# A nanobody against the helical face of toxin RelG

An arginine stands on one helix of the bacterial toxin RelG, offering a positive charge, hydrogen-bond donors and a long hydrocarbon stem in a single side chain. Aromatic and aliphatic residues lie nearby, and the site continues onto a second helix and a short strand. This study follows changes to a 112-residue nanobody directed at that surface.

Target sequence: MPPAYRVVSTSHFARDYRTLIKRNPQVIPLIEAMIEALRQDPYNRTKQHRIKKLKGLKVGEGQWRIALGDYRIRYDIVGREVVLYTCKLRREAYRR

Starting nanobody: EVQLVESGGGLVQAGGSLRLSCVASGIPSRIIMMAWYRQPPGNERDWVATIFDGLTVYADSVKGRFTVSRDNAKNTLYLQMNSLEPEDTATYYCWDFNTFIWGQGTLVTVSS

In silico complex, binder last:
């Protein structure tokens, strides 16, 4: 099997996740499914995931986005690591 | 190295109780987020319960019947399962958020 990527969360991601699970605990399996997809295929080489690389962003700003249902995770890929930055509802992902 | 070892599964009659344990090693003593999942025979893995820094949350199907808790001194996560039903039959896994490591699982069979 190919080696999985190491997933690392930021404090911002942890705060977002805590907010989401307090609001609706049913999001937990959705968020964790997205994270598992990122462990296996963060570049979306299988084309099985709702993953986009966002234009005009630098590493450190969350250049990538994965979606499942109404939820979005922003992340970067640095070597064999996936760094999670945010975890938000679709409508909240556009907040300044 | 993080390792998770589940135990406590077995055969139980409907209406009965079991307590599952998950012994964790190598997990840092800070904000702790761990969860229980279960995989019924021939089905996908389903979320059961999560503990995060003192907050506990449960799937609707187990609320009021299951209780997750943690003994930090023993680095052990527990799942107390009461009023078991045949639909609770599954392999139960613990999961660690920070490392994304799964345990090997412990089989629970609930007979009618």
């Amino acid at each position: 099997m190919p080696p999985a990527y190491r997933v690392v969360s930021t404090s911002h991601f942890a705060r977002d996740y805590r907010t989401l699970i307090k609001r609706n605990p049913q999001v937990i399996p959705l968020i964790e499914a997205m994270i598992e997809a990122l462990r296996q295929d963060p570049y979306n080489r299988t084309k099985q995931h709702r993953i986009k690389k966002l234009k005009g962003l630098k590493v450190g700003e969350g250049q990538w986005r994965i979606a499942l249902g109404d939820y979005r995770i922003r992340y970067d890929i640095v070597g064999r690591e996936v760094v999670l930055y945010t975890c938000k509802l679709r409508r909240e992902a556009y907040r300044r | 190295e993080v390792q998770l070892v589940e135990s406590g599964g077995g055969l139980v009659q409907a209406g009965g109780s079991l307590r599952l344990s998950c012994v964790a090693s190598g997990i840092p003593s800070r904000i702790i987020m761990m969860a229980w999942y279960r995989q019924p025979p021939g089905n996908e893995r389903d979320w059961v319960a999560t503990i995060f820094d003192g907050l506990t949350v449960y799937a609707d199907s187990v609320k009021g019947r299951f209780t997750v808790s943690r003994d930090n001194a023993k680095n052990t996560l527990y799942l107390q399962m009461n009023s078991l039903e045949p639909e609770d039959t599954a392999t139960y896994y613990c999961w660690d958020f920070n490392t994304f490591i799964w345990g090997q699982g412990t089989l629970v069979t609930v007979s009618s």

All structures here are modelled, and every effect on binding is a computed judgment of the modelled interface, not a measurement. Residues are numbered sequentially along each chain, without an antibody numbering scheme. The arginine is target R18.

Each variant is built on the current lead and compared with it. The first lead is the starting nanobody, which has no reliably predicted position on RelG.

## D53→F/L55→W/V57→L

With D53→F/L55→W/V57→L, computed binding goes down. The changes remove a charge from the nanobody's CDR2 loop and add considerable hydrophobic bulk. Neither design settles on the target, so no contact explains the decline, and the variant is dropped.

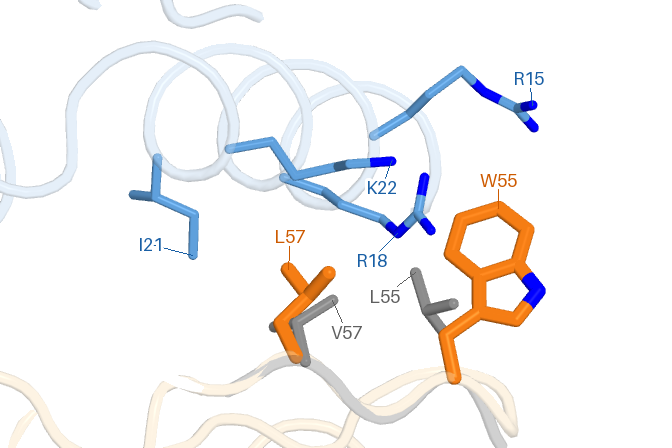
V57→L and L55→W near target R15, R18, I21 and K22, with old side chains gray, new ones orange and target residues blue. These views use one predicted model apiece and draw its polar contacts as dashes; the description keeps to bonds found in a majority of the models.

## Y58→A

Y58→A is predicted to diminish binding. It strips an aromatic ring from CDR2, leaving a methyl group. With the docking uncertain before and after, the ring's role is unclear. Tyrosine stays.

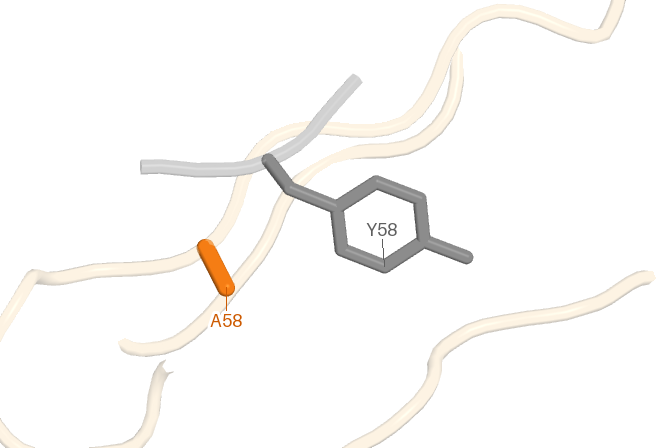
Y58→A, with no target residue close enough to draw.

## N98→I/F100→V

The CDR3 pair N98→I/F100→V lowers computed binding. Branched aliphatic groups replace a polar amide and an aromatic ring, but the nanobody still finds no definite placement. Neither change is kept.

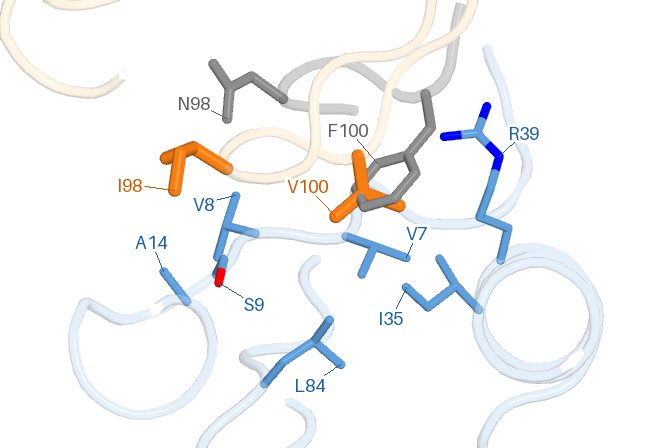
F100→V and N98→I, with target residues including S9, A14, I35 and R39.

## F97→Y/N98→L/F100→R

For F97→Y/N98→L/F100→R, the prediction is weaker binding. CDR3 gains a hydroxyl and a positive charge while losing its amide. There are no dependable contacts from which to assign a cause, and the lead is unchanged.

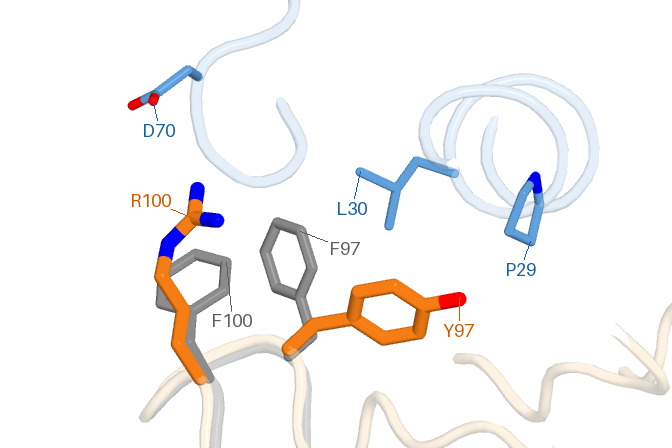
F100→R and F97→Y, with target P29, L30 and D70.

## V57→M

Computed binding goes down with V57→M. A compact, branched CDR2 side chain becomes long and flexible. The complex remains too uncertain to show why this matters, and valine is retained.

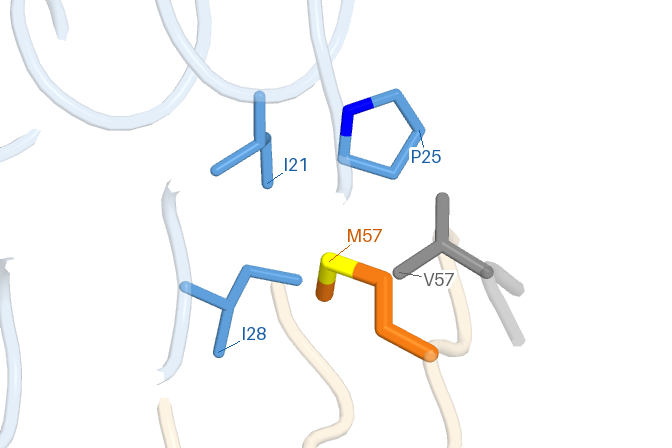
V57→M, with target I21, P25 and I28.

## F52→L/V57→P/W95→E

F52→L/V57→P/W95→E leaves computed binding about level. CDR2 receives a smaller hydrophobe and a backbone-restricting proline, while CDR3 trades an indole for an acid. The docking is still unresolved, and opposing effects could be hidden in the total. The starting design remains the lead.

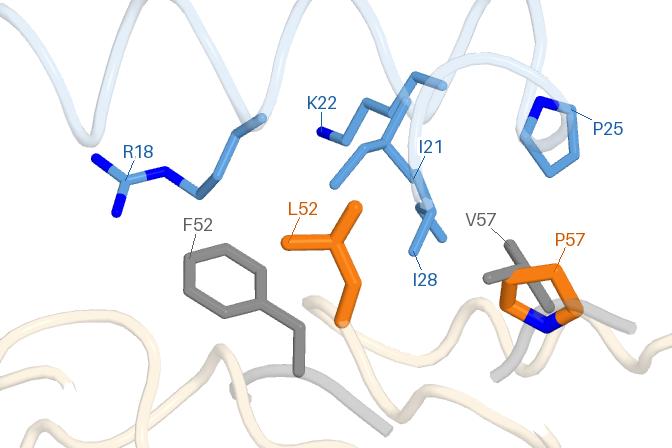
V57→P and F52→L, with target R18, I21, K22, P25 and I28.

## M33→L/F52→L/F97→W

M33→L/F52→L/F97→W is predicted to boost binding greatly, and the nanobody now takes a well-defined position. In CDR1, L33 rests against target R18 and I21. In CDR2, L52 meets the same residues and K22. In CDR3, W97 lies against target S9, F13, Y17 and I35.

The leucines plausibly suit I21 and the hydrocarbon stems of the basic residues, while the broad indole can cover a largely hydrophobic patch spanning both helices. No single change can claim the gain, although the previous variant shows that F52→L does not bring it in every setting. All three pass into the new lead.

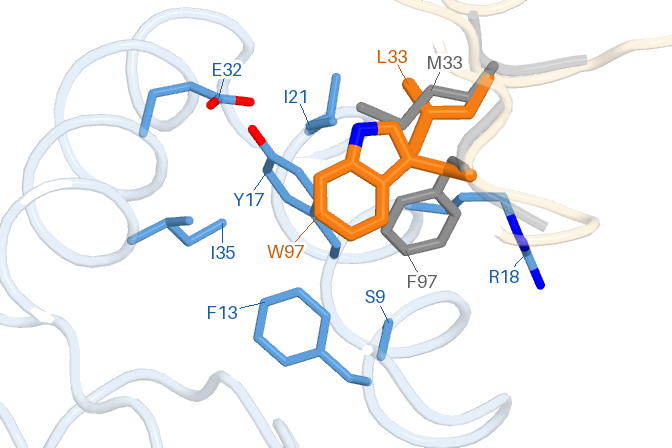
F97→W and M33→L, with target residues including F13, Y17, R18, I21 and I35.

## L33→Y/V57→A

With L33→Y/V57→A, computed binding falls sharply. In the lead, L33 touches target R18 and I21, and V57 touches target I28. The variant loses that defined arrangement. Tyrosine may crowd the first spot, alanine may underfill the second, or both. The pair is discarded.

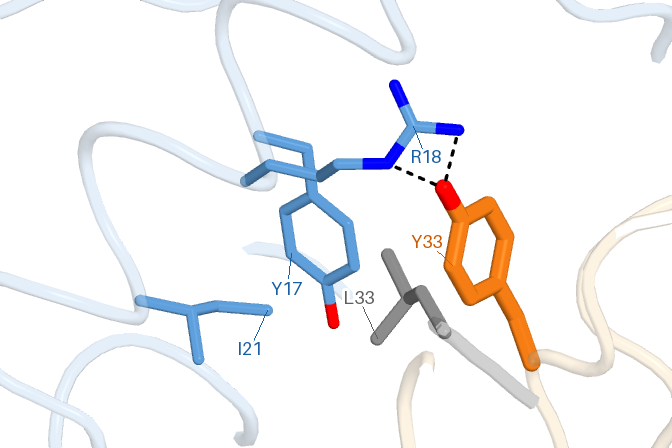
L33→Y, with target Y17, R18 and I21.

## V57→F

V57→F is predicted to diminish binding severely. Valine's contact with target I28 gives way to an uncertain placement of the whole nanobody. Both side chains are hydrophobic, so shape is the likely issue: this spot seems to suit a compact group better than a ring, in keeping with the earlier result for methionine. V57 stays.

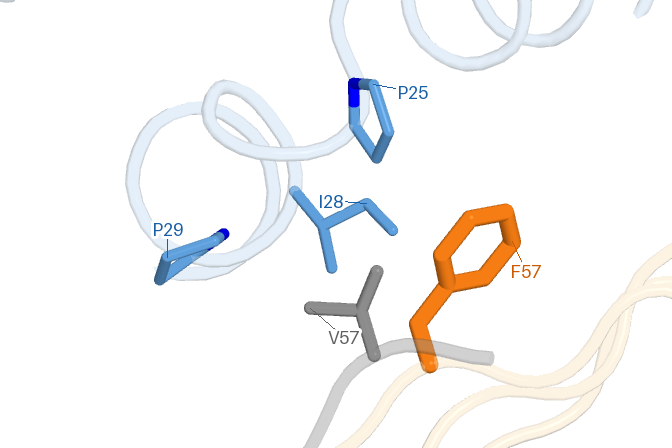
V57→F, with target P25, I28 and P29.

## L52→W/V57→M

Computed binding goes far down for L52→W/V57→M. The lead holds L52 against target R18, I21 and K22, and V57 against I28. Enlarging both CDR2 residues leaves no reliable docking, perhaps because the loop can no longer lie close to the helices. Methionine was already unfavorable alone in the starting design, so tryptophan's share is unknown. Neither is adopted.

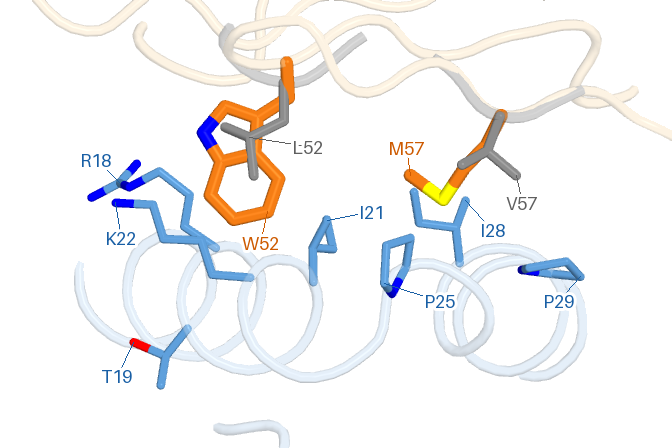
L52→W and V57→M, with target residues including R18, I21, K22 and I28.

## W97→N

W97→N brings a steep drop in computed binding, and the complex loses its definition. A small polar amide cannot cover the surface that the indole shares with target S9, F13, Y17 and I35. Because this change is made alone, it supports reading W97 as a hydrophobic anchor. The lead keeps it.

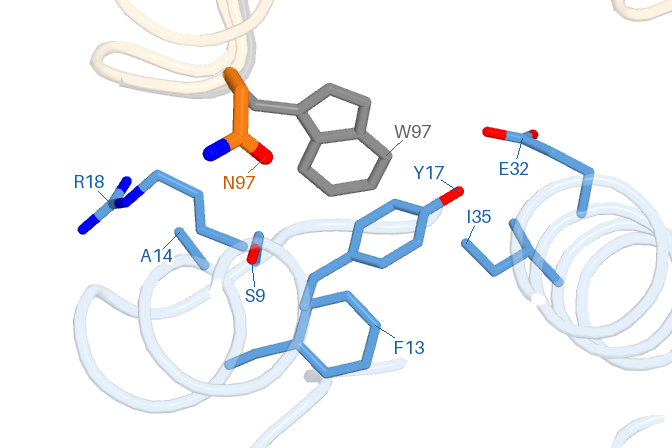
W97→N, with target residues including S9, F13, Y17 and I35.

## N98→G

N98→G is predicted to diminish binding heavily, again leaving the docking uncertain. N98 only grazes target R18, so its contacts do not explain a loss this large. Glycine may loosen the CDR3 backbone immediately beside W97. The change is not kept.

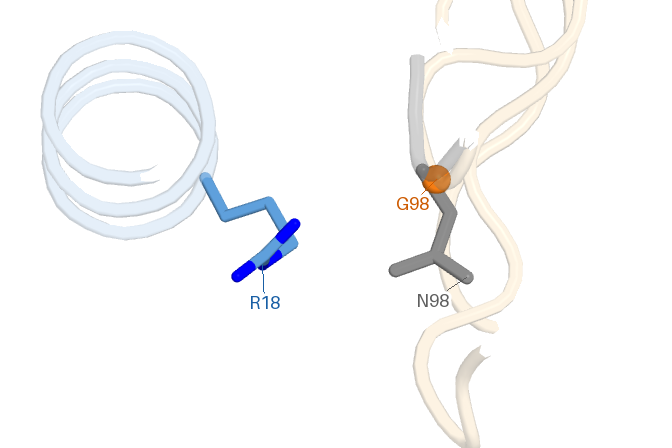
N98→G, with target R18.

## L33→Y/L55→F/F100→Y

Under L33→Y/L55→F/F100→Y, computed binding declines steeply. The lead sets L33 against target R18 and I21, L55 against P25, and F100 against S9 and T10. With all three enlarged, no clear binding position remains. Tyrosine at 33 has now appeared in two large losses, which makes it a suspect, though it is not tested alone. The lead stands.

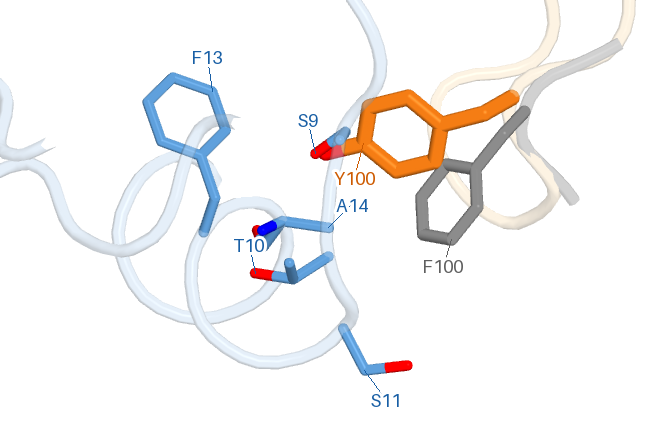
F100→Y, with target S9, T10, S11, F13 and A14.

## I32→D/L55→I

I32→D/L55→I sends computed binding far up. In CDR1, I32 had no lasting contact with the target, whereas D32 lies against R18 and forms a salt bridge with it. In CDR2, L55 touched target P25, and I55 reaches both P25 and I21. The unchanged V57 also gains contact with target P25 and P29.

The carboxylate complements the charged tip of an arginine that the leucines already flank, and isoleucine's different branching appears to seat CDR2 more closely. Either or both may drive the gain, and both join the lead.

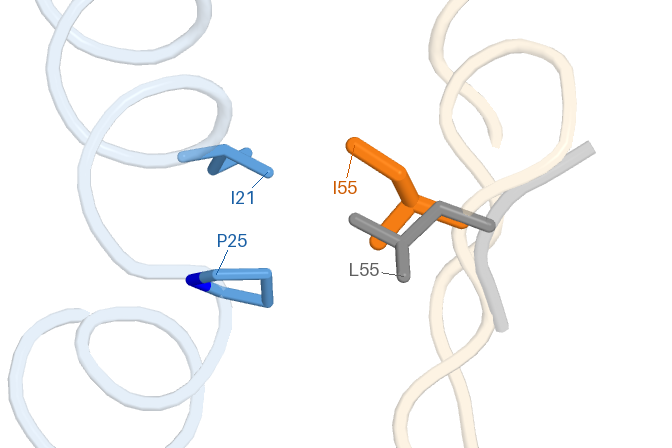
L55→I, with target I21 and P25.

## N98→T

N98→T is predicted to boost binding. Where asparagine merely brushed target R18, threonine forms a hydrogen bond with it, and the backbone of neighboring W97 gains one to R18 as well. A short, branched side chain probably places its hydroxyl well and steadies the loop, which would also fit the poor result for glycine. This variant becomes the current lead.

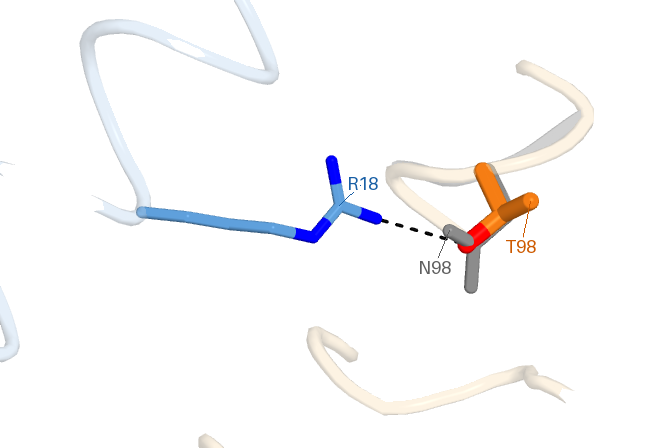
N98→T, with target R18.

## W97→L/T98→V

With W97→L/T98→V, computed binding goes down by a wide margin, and the nanobody shifts on the target. L97 loses the indole's contacts and the backbone bond to target R18, making a backbone hydrogen bond to Y17 instead. V98 resembles threonine in shape but lacks its hydroxyl, and it holds no steady contact.

The disturbance spreads to CDR1, where D32 loses its salt bridge to target R18 and L33 leaves Y17. New contacts, from W95 to target E32 and I35 and from F100 to I35, do not compensate. The interactions around R18 appear to depend on how CDR3 sits. Both changes are rejected.

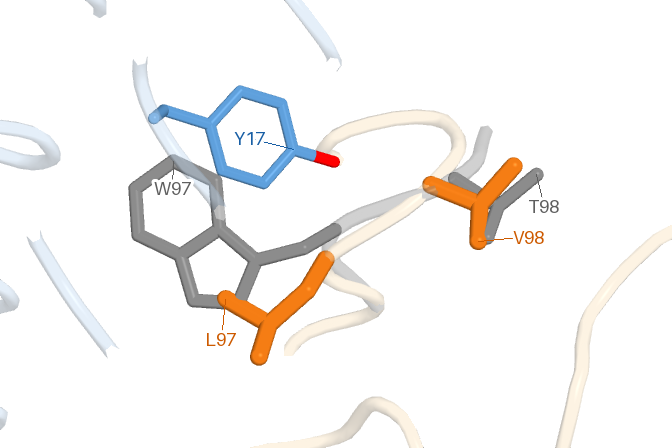
W97→L and T98→V, with target Y17.

## T50→Q/V57→I

T50→Q/V57→I is predicted to weaken binding greatly. In the lead, T50 touches target I28, and V57 nestles against P25, I28 and P29. The variant has no dependable placement. Both replacements are larger, so crowding at the start of the second helix is plausible, though their effects cannot be separated. T50 and V57 remain.

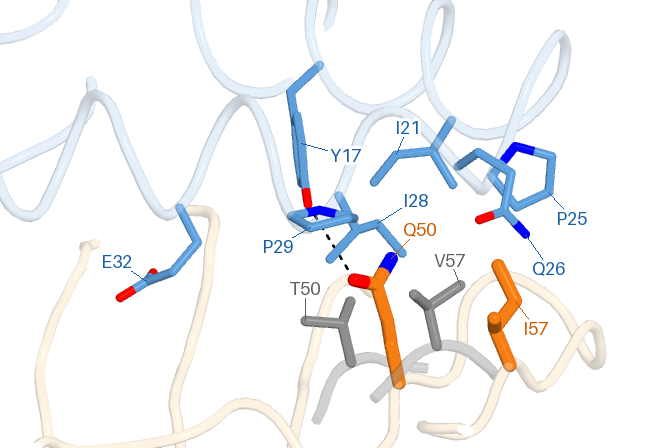
V57→I and T50→Q, with target residues including P25, I28, P29 and E32.

## R30→N

Computed binding holds roughly steady with R30→N. Neither side chain at this CDR1 position keeps contact with the target, which probably explains why removing a charge matters so little. The lead retains arginine.

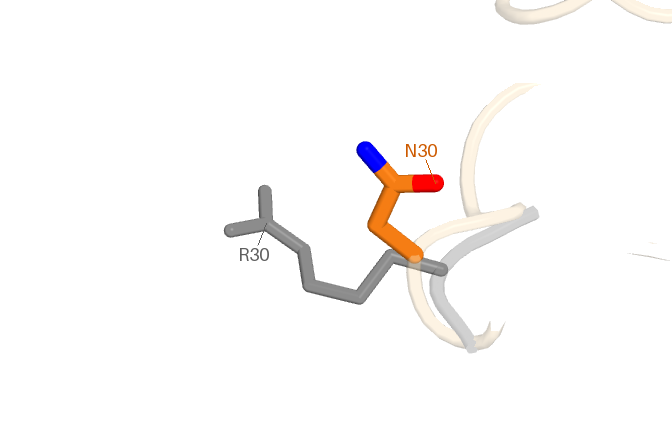
R30→N, with no target residue close enough to draw.

## D32→S/L52→D

D32→S/L52→D causes a large fall in computed binding, and the docking becomes uncertain. Serine cannot reproduce the salt bridge from D32 to target R18. Aspartate at 52 puts a charge where leucine lay against target I21 and K22. Moving the acid there is evidently no substitute, even with a lysine nearby, perhaps because it would have to shed water beside I21. The variant is set aside.

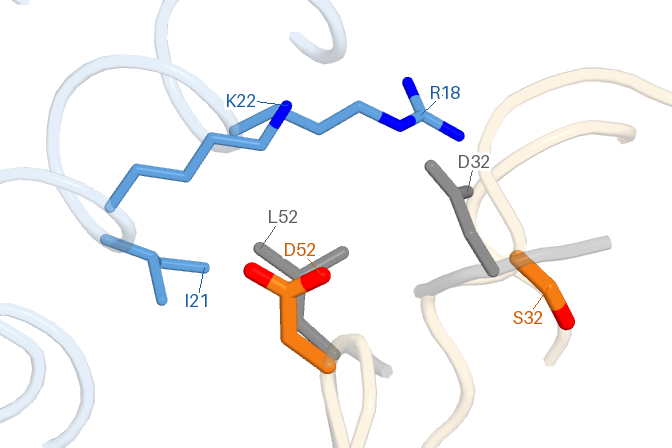
L52→D and D32→S, with target R18, I21 and K22.

## The resulting design

The best design overall carries I32→D/M33→L/F52→L/L55→I/F97→W/N98→T. It has a confidently modelled interface and far better predicted binding than the start.

Final nanobody: EVQLVESGGGLVQAGGSLRLSCVASGIPSRIDLMAWYRQPPGNERDWVATILDGITVYADSVKGRFTVSRDNAKNTLYLQMNSLEPEDTATYYCWDWTTFIWGQGTLVTVSS

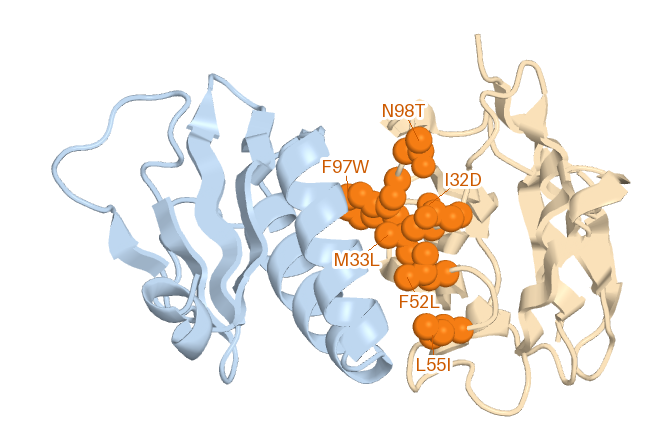
The whole final complex, with the target pale blue, the nanobody pale orange and side chains that differ from the start as orange spheres.

## What RelG wants from a binder

The predictions favor surrounding target R18 with complementary groups: an acid at binder position 32, a small hydroxyl-bearing residue at 98, and the backbone of 97 as a further hydrogen-bond partner. They also favor a large aromatic at 97, where tryptophan covers target S9, F13, Y17 and I35. Nearby, binder F100 lies along target S9, T10, S11 and A14.

Across target I21, P25, I28 and P29, the preference is for modest side chains: leucine at binder 33 and 52, isoleucine at 55, valine at 57 and threonine at 50.

The framework contributes too, although no variant tests it. Binder W47 meets target I28, P29 and E32, Y37 hydrogen-bonds to target E32, and the R45 backbone bonds to target R39. Binder D46 sits near the like charge of target E36, a possible liability.

The predictions argue against extra bulk at 57, a small polar residue at 97 and glycine at 98. Less certainly, because the changes come in combination, they discourage large rings at 33 and 52 and moving the acid from 32 to 52. Overall, they favor a close hydrophobic fit along the helices, with charge and hydrogen bonds directed at R18.